Nanobody design against archaeal elongation factor 1-beta

The target was archaeal elongation factor 1-beta, a nucleotide exchange factor in protein synthesis. The site was a surface of beta strands, together with the two ends of the chain, where hydrophobic and charged side chains lay close together.

Target sequence: MELNVVTTLRIMPTDPGIDLESIKEDLEEIVKQFGKIHKTEVKPVAFGLNSLEVVILLNDSKGGMEEIESRVRGLNGVGSVEVIDISRL

Starting nanobody: QVQLVESGGGLVQAGASLRLSCAASGSIDSSDILLMGWYRQAPGKQRELVAAIIPVDDSTNYADSVKGRFTISRDRAKNMVYLQMNSLKPEDTAVYYCNFIRLVGTRVGESWGQGTQVTVSS

This is the structural model for those sequences.
């Protein structure tokens, strides 16, 4: 697989009680269709609220950035998805 | 700041082998390395990709002109990358550069070495 694009997503849950591990598992299933997850990190945003930051490697000939965003936005517990960086490798 | 240092270049006859090494100076988090690569630049030509390796799955990519002759590899523990160059030809003569693409916070950055000369005589 020729991975030639790297992107970083910031995923915010709808509320502090949301299980980020469940979101991460769902995200892994979505991303494997288009590329690979390089790393994930839980970042505090405010008291009790954390975000999930994800670095994803993609093959641009397979597309997938818009599809990943759309599917992740539809996951249970996800409030918002922000692309904070896109770069070509 | 991370500096890359290449070694292993030299003057050899056609058909010979060389192994290039690239080491990072300074502290580098191996989990931030997205790509390790080798580029080369011959006199009067543009720099071209020779080989790359993606640490997440160790997948590799090679220029057509070197497929079957060159092999890229890495040492996971030391953040080192290597280029085994077999069956060298005069057309492989160039300065060879090491390149790492890394995460820097949430952004992507590049580090380059100073280059090592490889000269292949007929």
């Amino acid at each position: 697989m020729e991975l030639n694009v790297v992107t970083t997503l910031r995923i915010m849950p709808t509320d502090p009680g949301i299980d980020l591990e469940s979101i991460k598992e769902d995200l892994e299933e979505i991303v494997k269709q288009f590329g690979k997850i390089h790393k994930t990190e839980v970042k505090p945003v405010a008291f009790g609220l954390n975000s999930l930051e994800v670095v994803i490697l993609l093959n641009d000939s397979k597309g997938g950035m818009e599809e990943i965003e759309s599917r992740v936005r539809g996951l249970n517990g996800v409030g918002s998805v922000e692309v904070i960086d896109i770069s070509r490798l | 700041q991370v500096q890359l240092v290449e070694s292993g270049g030299g003057l050899v006859q056609a058909g010979a082998s060389l192994r290039l090494s690239c080491a990072a100076s300074g502290s580098i988090d191996s989990s931030d390395i997205l790509l390790m690569g080798w580029y080369r630049q011959a006199p009067g030509k543009q720099r071209e990709l020779v080989a790359a390796i993606i640490p997440v799955d160790d997948s590799t990519n090679y220029a057509d002109s070197v497929k079957g002759r060159f092999t890229i590899s890495r040492d996971r523990a030391k953040n080192m990358v290597y280029l085994q160059m077999n069956s060298l030809k005069p057309e492989d003569t160039a300065v060879y550069y090491c390149n790492f693409i890394r995460l820097v916070g949430t952004r992507v950055g590049e580090s380059w070495g100073q280059g090592t000369q490889v000269t292949v005589s007929s």

Residues are numbered sequentially along each chain, not by an antibody scheme. All structures and binding effects described here were computed, and experiments would be needed to confirm them. Each candidate carried one or more replacements in the nanobody and was compared with the running best, initially the starting design.

The first candidate was Leu34Arg, in CDR1, where the leucine lay against the target's Val6, His38 and Leu89. It ranked worse, and no reliable binding arrangement was predicted. A long, charged side chain was probably a poor match for this largely nonpolar patch.

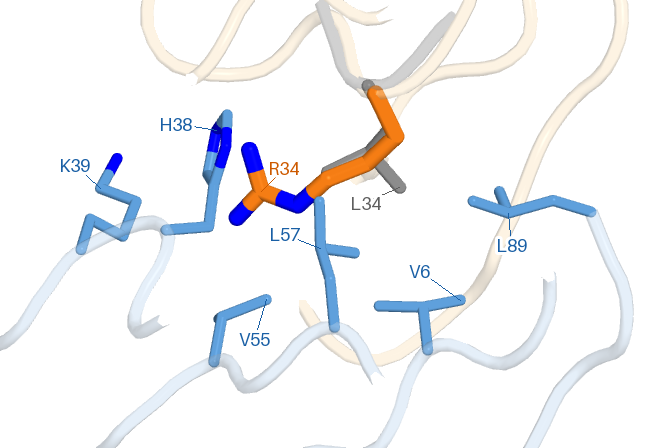
Leu34Arg laid onto the earlier pose near target Val6, His38 and Leu89, with the old side chain gray, the new one orange and target residues blue. Only one of the repeated predictions is pictured each time, with dashes for its possible hydrogen bonds; a bond that most other predictions lack is treated as absent in the text.

Ile101Leu altered a CDR3 residue that rested on the target's Leu89. This candidate ranked worse, with its placement on the target uncertain. The two side chains are equally large, so the branching of isoleucine near the backbone may have mattered for fit or loop shape.

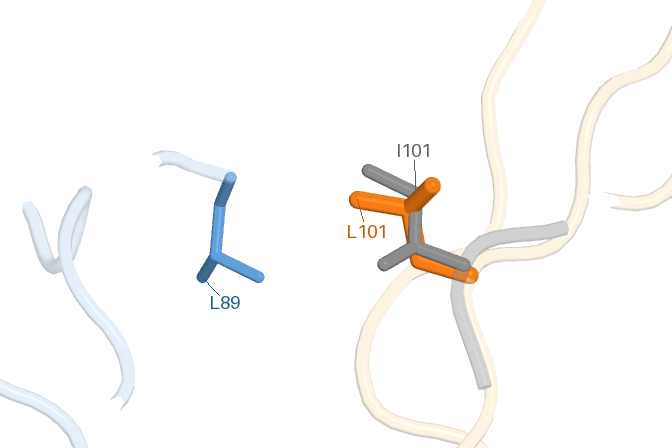
Ile101Leu beside target Leu89.

In CDR1, Ser31Thr added a methyl group to a residue that made a backbone hydrogen bond with the target's His38. The ranking hardly moved, and serine stayed. Threonine kept that bond and added one to the target's Lys39, perhaps too exposed to water to be worth much.

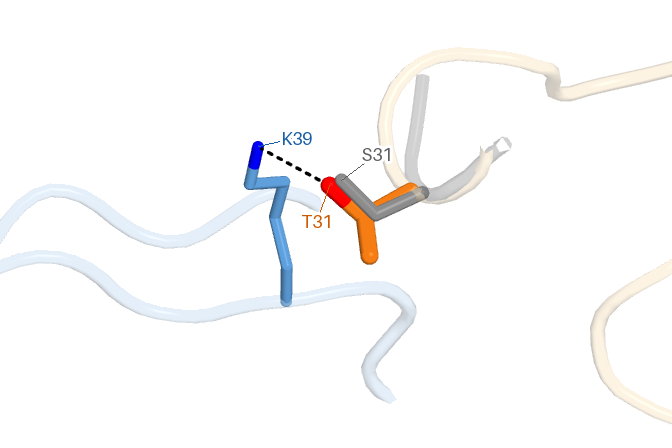
Ser31Thr beside target Lys39.

Next came Asp32Glu + Leu35Tyr + Arg107Lys. In CDR1, Asp32 formed a salt bridge with the target's Lys39 and Leu35 grazed its Leu89, while Arg107 in CDR3 only brushed its Asp85. The combination ranked worse and could not be placed with confidence. Preserving charge does not preserve reach or geometry, although no single replacement could be blamed.

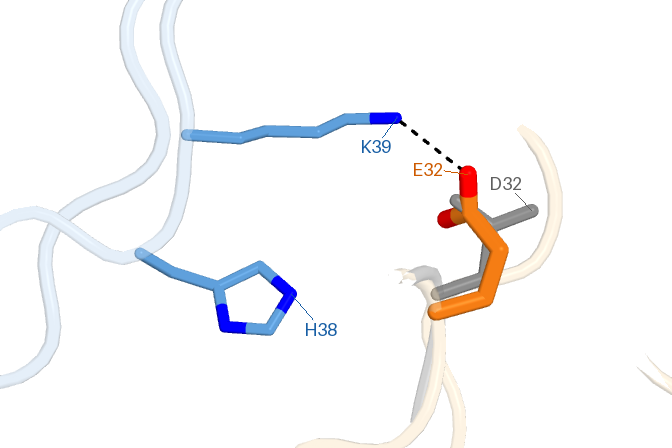
Asp32Glu near target His38 and Lys39.

Ser31Gln + Leu103Phe + Thr106Asn enlarged the residue bonded to the target's His38 and changed CDR3, where Leu103 met target Lys39 and Val55, and Thr106 met target Ile84. The result was a worse ranking, without a dependable model of the complex. Extra bulk may have crowded the interface, but the effects could not be separated.

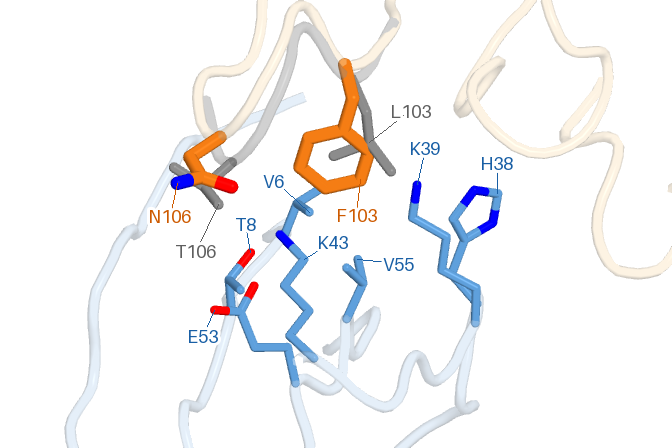
Leu103Phe + Thr106Asn near target Lys39, Glu53 and Val55.

Leu35Phe + Ile54Thr + Val108Pro involved all three loops. Leu35 had slight contact with the target's Leu89, Ile54 in CDR2 skimmed its Leu3, Leu57 and Leu89, and Val108 in CDR3 leaned on its Ser87. This candidate ranked far better and became the running best, with all three replacements carried forward.

The nanobody shifted on the target. Phe35 spread over target Leu3, Asn4, Val5, Val6 and Leu89, Pro108 lay against Val6, Asp85 and Ser87, and Thr54 just reached Leu3. The binder's Gly105 gained a backbone hydrogen bond to target Lys39, and Thr106 left Ile84 for Glu41 and a hydrogen bond with Glu53. The binder's Asp57 lost contact with target Lys36. The aromatic ring plausibly covered more hydrophobic surface while proline stiffened CDR3, but the credit belonged to the set.

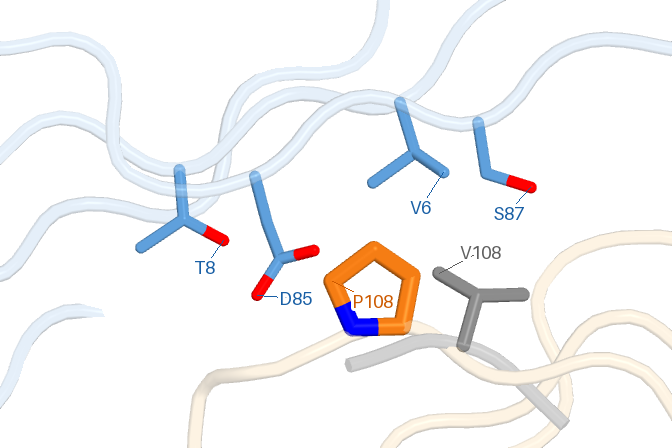
Val108Pro among target Val6, Thr8, Asp85 and Ser87.

Arg107His replaced an arginine that now lay along the target's Ile84 and formed a salt bridge with Asp85, close to the like charge of target Arg10. It ranked far worse, and the prediction gave no trustworthy pose. Histidine is shorter and mostly neutral, so it probably could not keep the salt bridge, a loss that would outweigh any relief from repulsion.

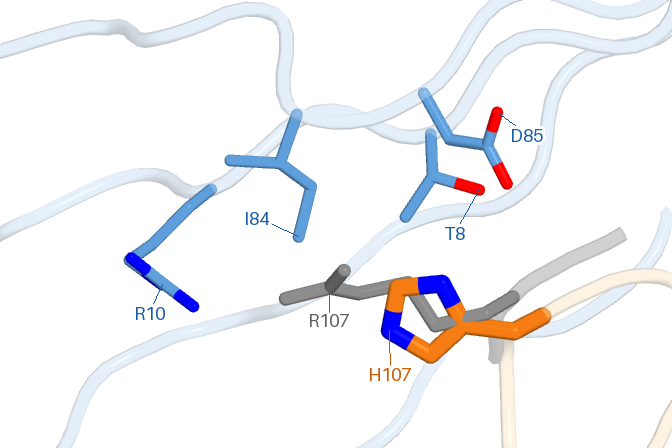
Arg107His near target Arg10, Ile84 and Asp85.

In Thr60Trp + Thr106Lys + Arg107Val, the CDR2 threonine had no consistent target contact. Thr106 had a backbone hydrogen bond to target Thr8, a hydrogen bond to Glu53 and packing against Glu41 and Val55, while Arg107 paired with Asp85. A far worse ranking followed, with no reliable pose. Removing both the hydroxyl and the arginine was a plausible cause, though the tryptophan could also have contributed.

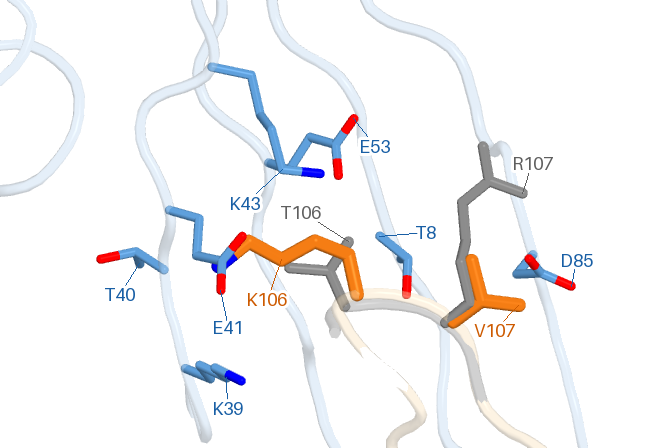
Thr106Lys + Arg107Val laid onto the earlier pose near target Thr8, Glu41, Glu53 and Asp85.

Ser59Thr + Asn61Gly + Gly105Ala changed two CDR2 residues, Ser59 grazing the target's Met1 and Asn61 making no lasting contact, along with the CDR3 glycine bonded to target Lys39. The candidate ranked far worse, and its binding geometry was unresolved. Adding or removing glycine alters backbone freedom, but the contacts did not reveal a cause.

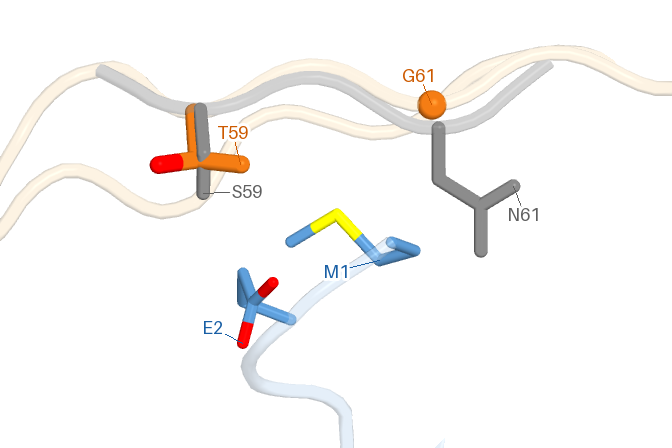
Ser59Thr + Asn61Gly laid onto the earlier pose near target Met1 and Glu2.

Glu110Tyr, in CDR3, replaced a glutamate that scarcely reached the target's Ser87. It ranked better and joined the running best. Tyrosine settled against Ser87 and hydrogen-bonded to the backbone of target Arg88, suggesting that a ring with a polar tip suited this strand. The binder's Ile101 also reached Ser87, and Asn61 gained contact with target Leu89 and a hydrogen bond to the Leu3 backbone.

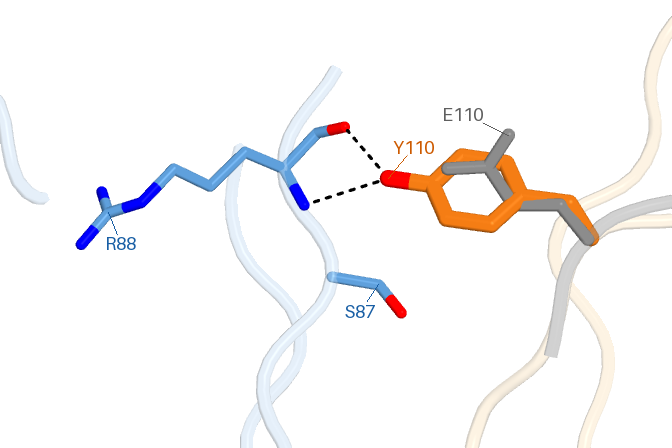
Glu110Tyr beside target Ser87 and Arg88.

Gly109Ala gave a side chain to the neighbouring residue, which lightly touched target Ser87. It ranked about level with the running best and was not kept. Alanine found no steady partner, and the binder's Ile101 lost Ser87, so these contacts seemed to matter little.

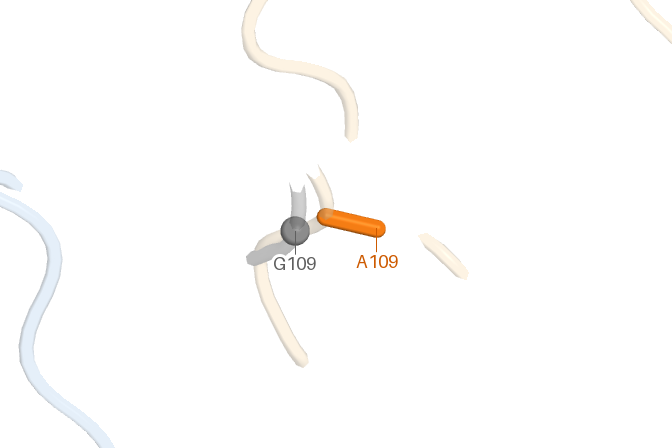
Gly109Ala, with no target residue close enough to be drawn.

Asn61Leu + Gly105Arg + Gly109Ser followed. Asn61 lay against target Glu2 and Leu89 and bonded to the Leu3 backbone, Gly105 bonded to Lys39, and Gly109 grazed Ser87. Together the replacements ranked worse. Leucine kept the packing but could not make the hydrogen bond, and serine had no stable contact. Arg105 retained the backbone bond and formed a salt bridge with target Glu41, but also approached the positive Lys43. The binder's Phe35, Ala52 and Ile101 lost target Asn4, Leu89 and Ser87, respectively. The losses and the repulsion may have outweighed the new bridge.

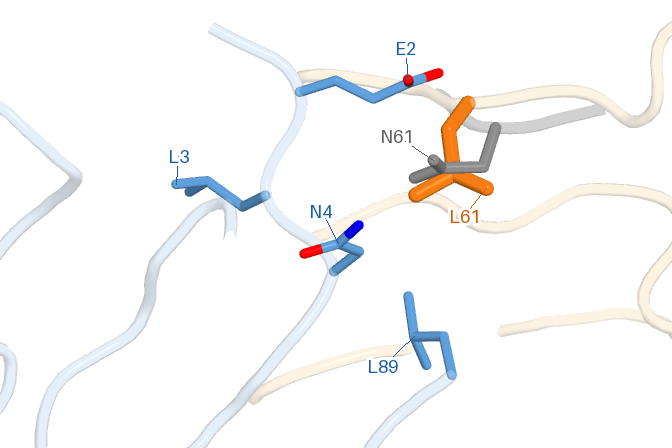
Asn61Leu among target Glu2, Leu3, Asn4 and Leu89.

Phe35Arg exchanged the ring that covered the target's Leu3, Asn4, Val6, Leu57 and Leu89 for a charged chain. This ranked worse. The pose shifted, and arginine gave up that packing for a salt bridge with target Glu2. The binder's Asp32 regained its bridge to Lys39, and other contacts were traded, but exposed ion pairs were probably poor compensation for buried hydrophobic surface.

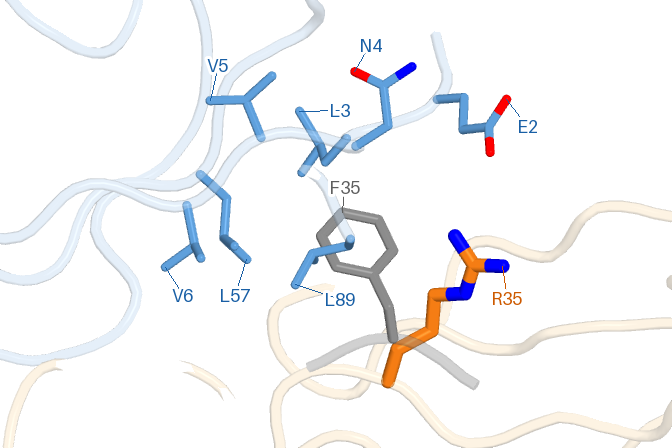
Phe35Arg near target Glu2, Leu3, Val6, Leu57 and Leu89.

The next candidate was Leu34Phe + Asn61Asp + Tyr110Ile. Leu34 touched target Val6, His38 and Leu57, while Asn61 and Tyr110 bonded to the backbones of target Leu3 and Arg88. It ranked far worse. Phe34 added contact with Leu89 and the binder's Asp32 engaged His38 and Lys39, but Asp61 and Ile110 had no persistent partners, and Phe35 lost Leu3, Asn4 and Leu57. The new ring may have displaced its neighbour, although the lost hydrogen bonds offered an equally good explanation.

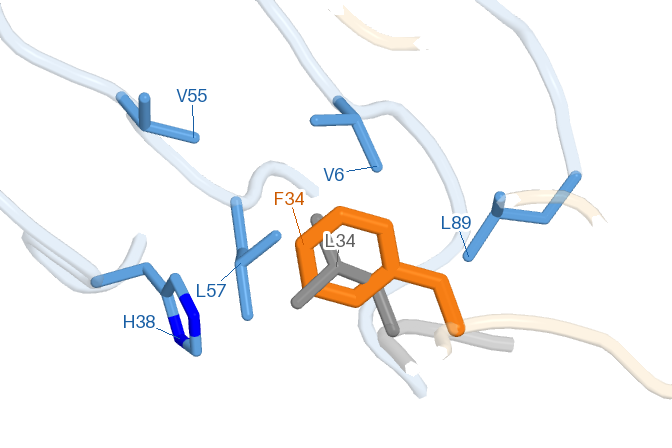
Leu34Phe near target Val6, His38, Leu57 and Leu89.

Leu34Ala shortened the same leucine, with its contacts to target Val6, His38 and Leu57. The candidate ranked better and took over as the running best. Alanine touched only Val6, yet the binder's Ile33 gained a backbone hydrogen bond to target His38, Asp32 bridged to Lys39, and the framework residue Leu49 reached Leu89. A small side chain probably let CDR1 settle closer, which was consistent with the worse rankings of candidates carrying arginine or phenylalanine here.

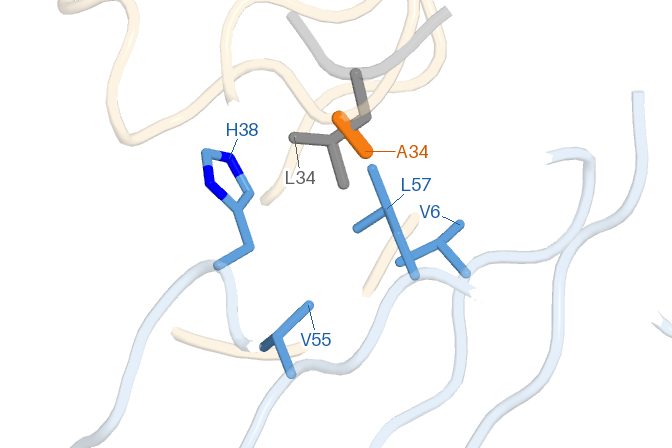
Leu34Ala near target Val6, His38, Val55 and Leu57.

Phe35Tyr added a hydroxyl to the ring lying across target Leu3 through Val6, Leu57 and Leu89. The ranking was worse. Tyrosine hydrogen-bonded to the Leu3 backbone, and the binder's Ile101 gained target Val6, but the ring no longer packed against Leu3, Asn4 or Val5. As with arginine, a polar group seemed to cost more in close fit than its bond returned.

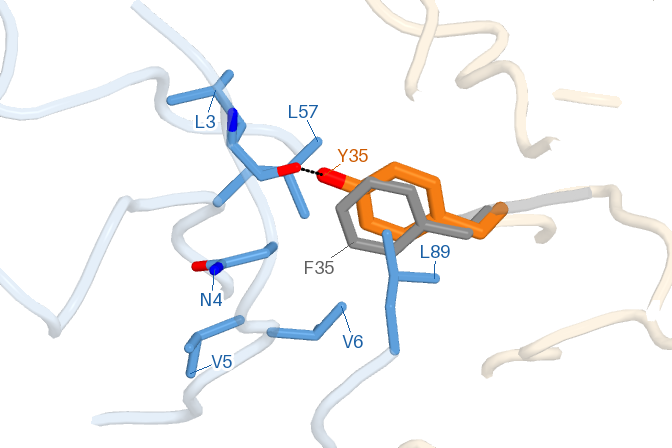
Phe35Tyr among target Leu3, Asn4, Val5, Val6, Leu57 and Leu89.

Val56Ile lengthened a CDR2 side chain that sat against the target's Lys36, His38 and Leu57. It ranked about the same, and valine was retained. Isoleucine touched only Lys36, and the binder's Ile33 lost its bond to His38. The contacts did not explain why these losses cost so little.

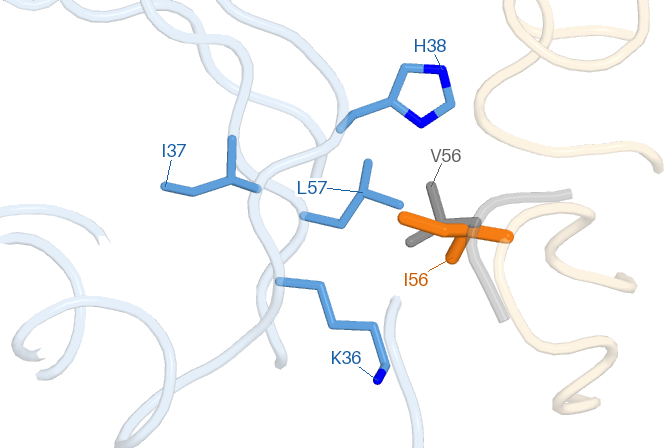
Val56Ile near target Lys36, Ile37, His38 and Leu57.

The best design overall therefore carried Leu34Ala + Leu35Phe + Ile54Thr + Val108Pro + Glu110Tyr. It ranked far better than the start, with a confidently predicted interface.

Final nanobody: QVQLVESGGGLVQAGASLRLSCAASGSIDSSDIAFMGWYRQAPGKQRELVAAITPVDDSTNYADSVKGRFTISRDRAKNMVYLQMNSLKPEDTAVYYCNFIRLVGTRPGYSWGQGTQVTVSS

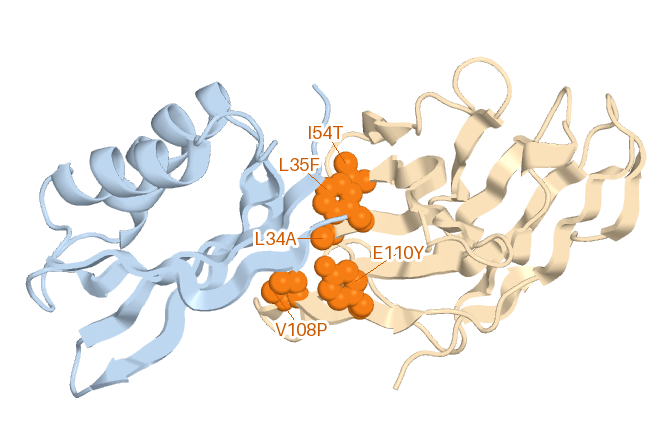
The final complex, with the target pale blue, the binder pale orange and side chains that differ from the start as orange spheres.

For this target, the predictions favored covering the hydrophobic patch of Leu3, Val6, Leu57 and Leu89 with a nonpolar aromatic ring at binder position 35. Beside it they favored a small residue at 34, leaving room for CDR1 backbone bonds to target His38 and a salt bridge from Asp32 to Lys39. Binder Tyr39, Leu49, Ala52 and Asn61 completed the enclosure of Leu89.

In CDR3, they favored a long, positive side chain at 107 for target Asp85 and a tyrosine at 110 for Ser87 and the Arg88 backbone. The best design also used Gly105 against target Lys39, the small hydroxyl-bearing Thr106 against Thr8 and Glu53, and Pro108 over Val6, although these positions were never tested singly. Modest replacements at 31, 56 and 109 made little difference.

The predictions argued against bulk or charge at 34, polar groups at 35, histidine at 107 and, in the starting pose, leucine at 101. They did not reward a new salt bridge or hydrogen bond gained at the expense of close packing on the hydrophobic patch.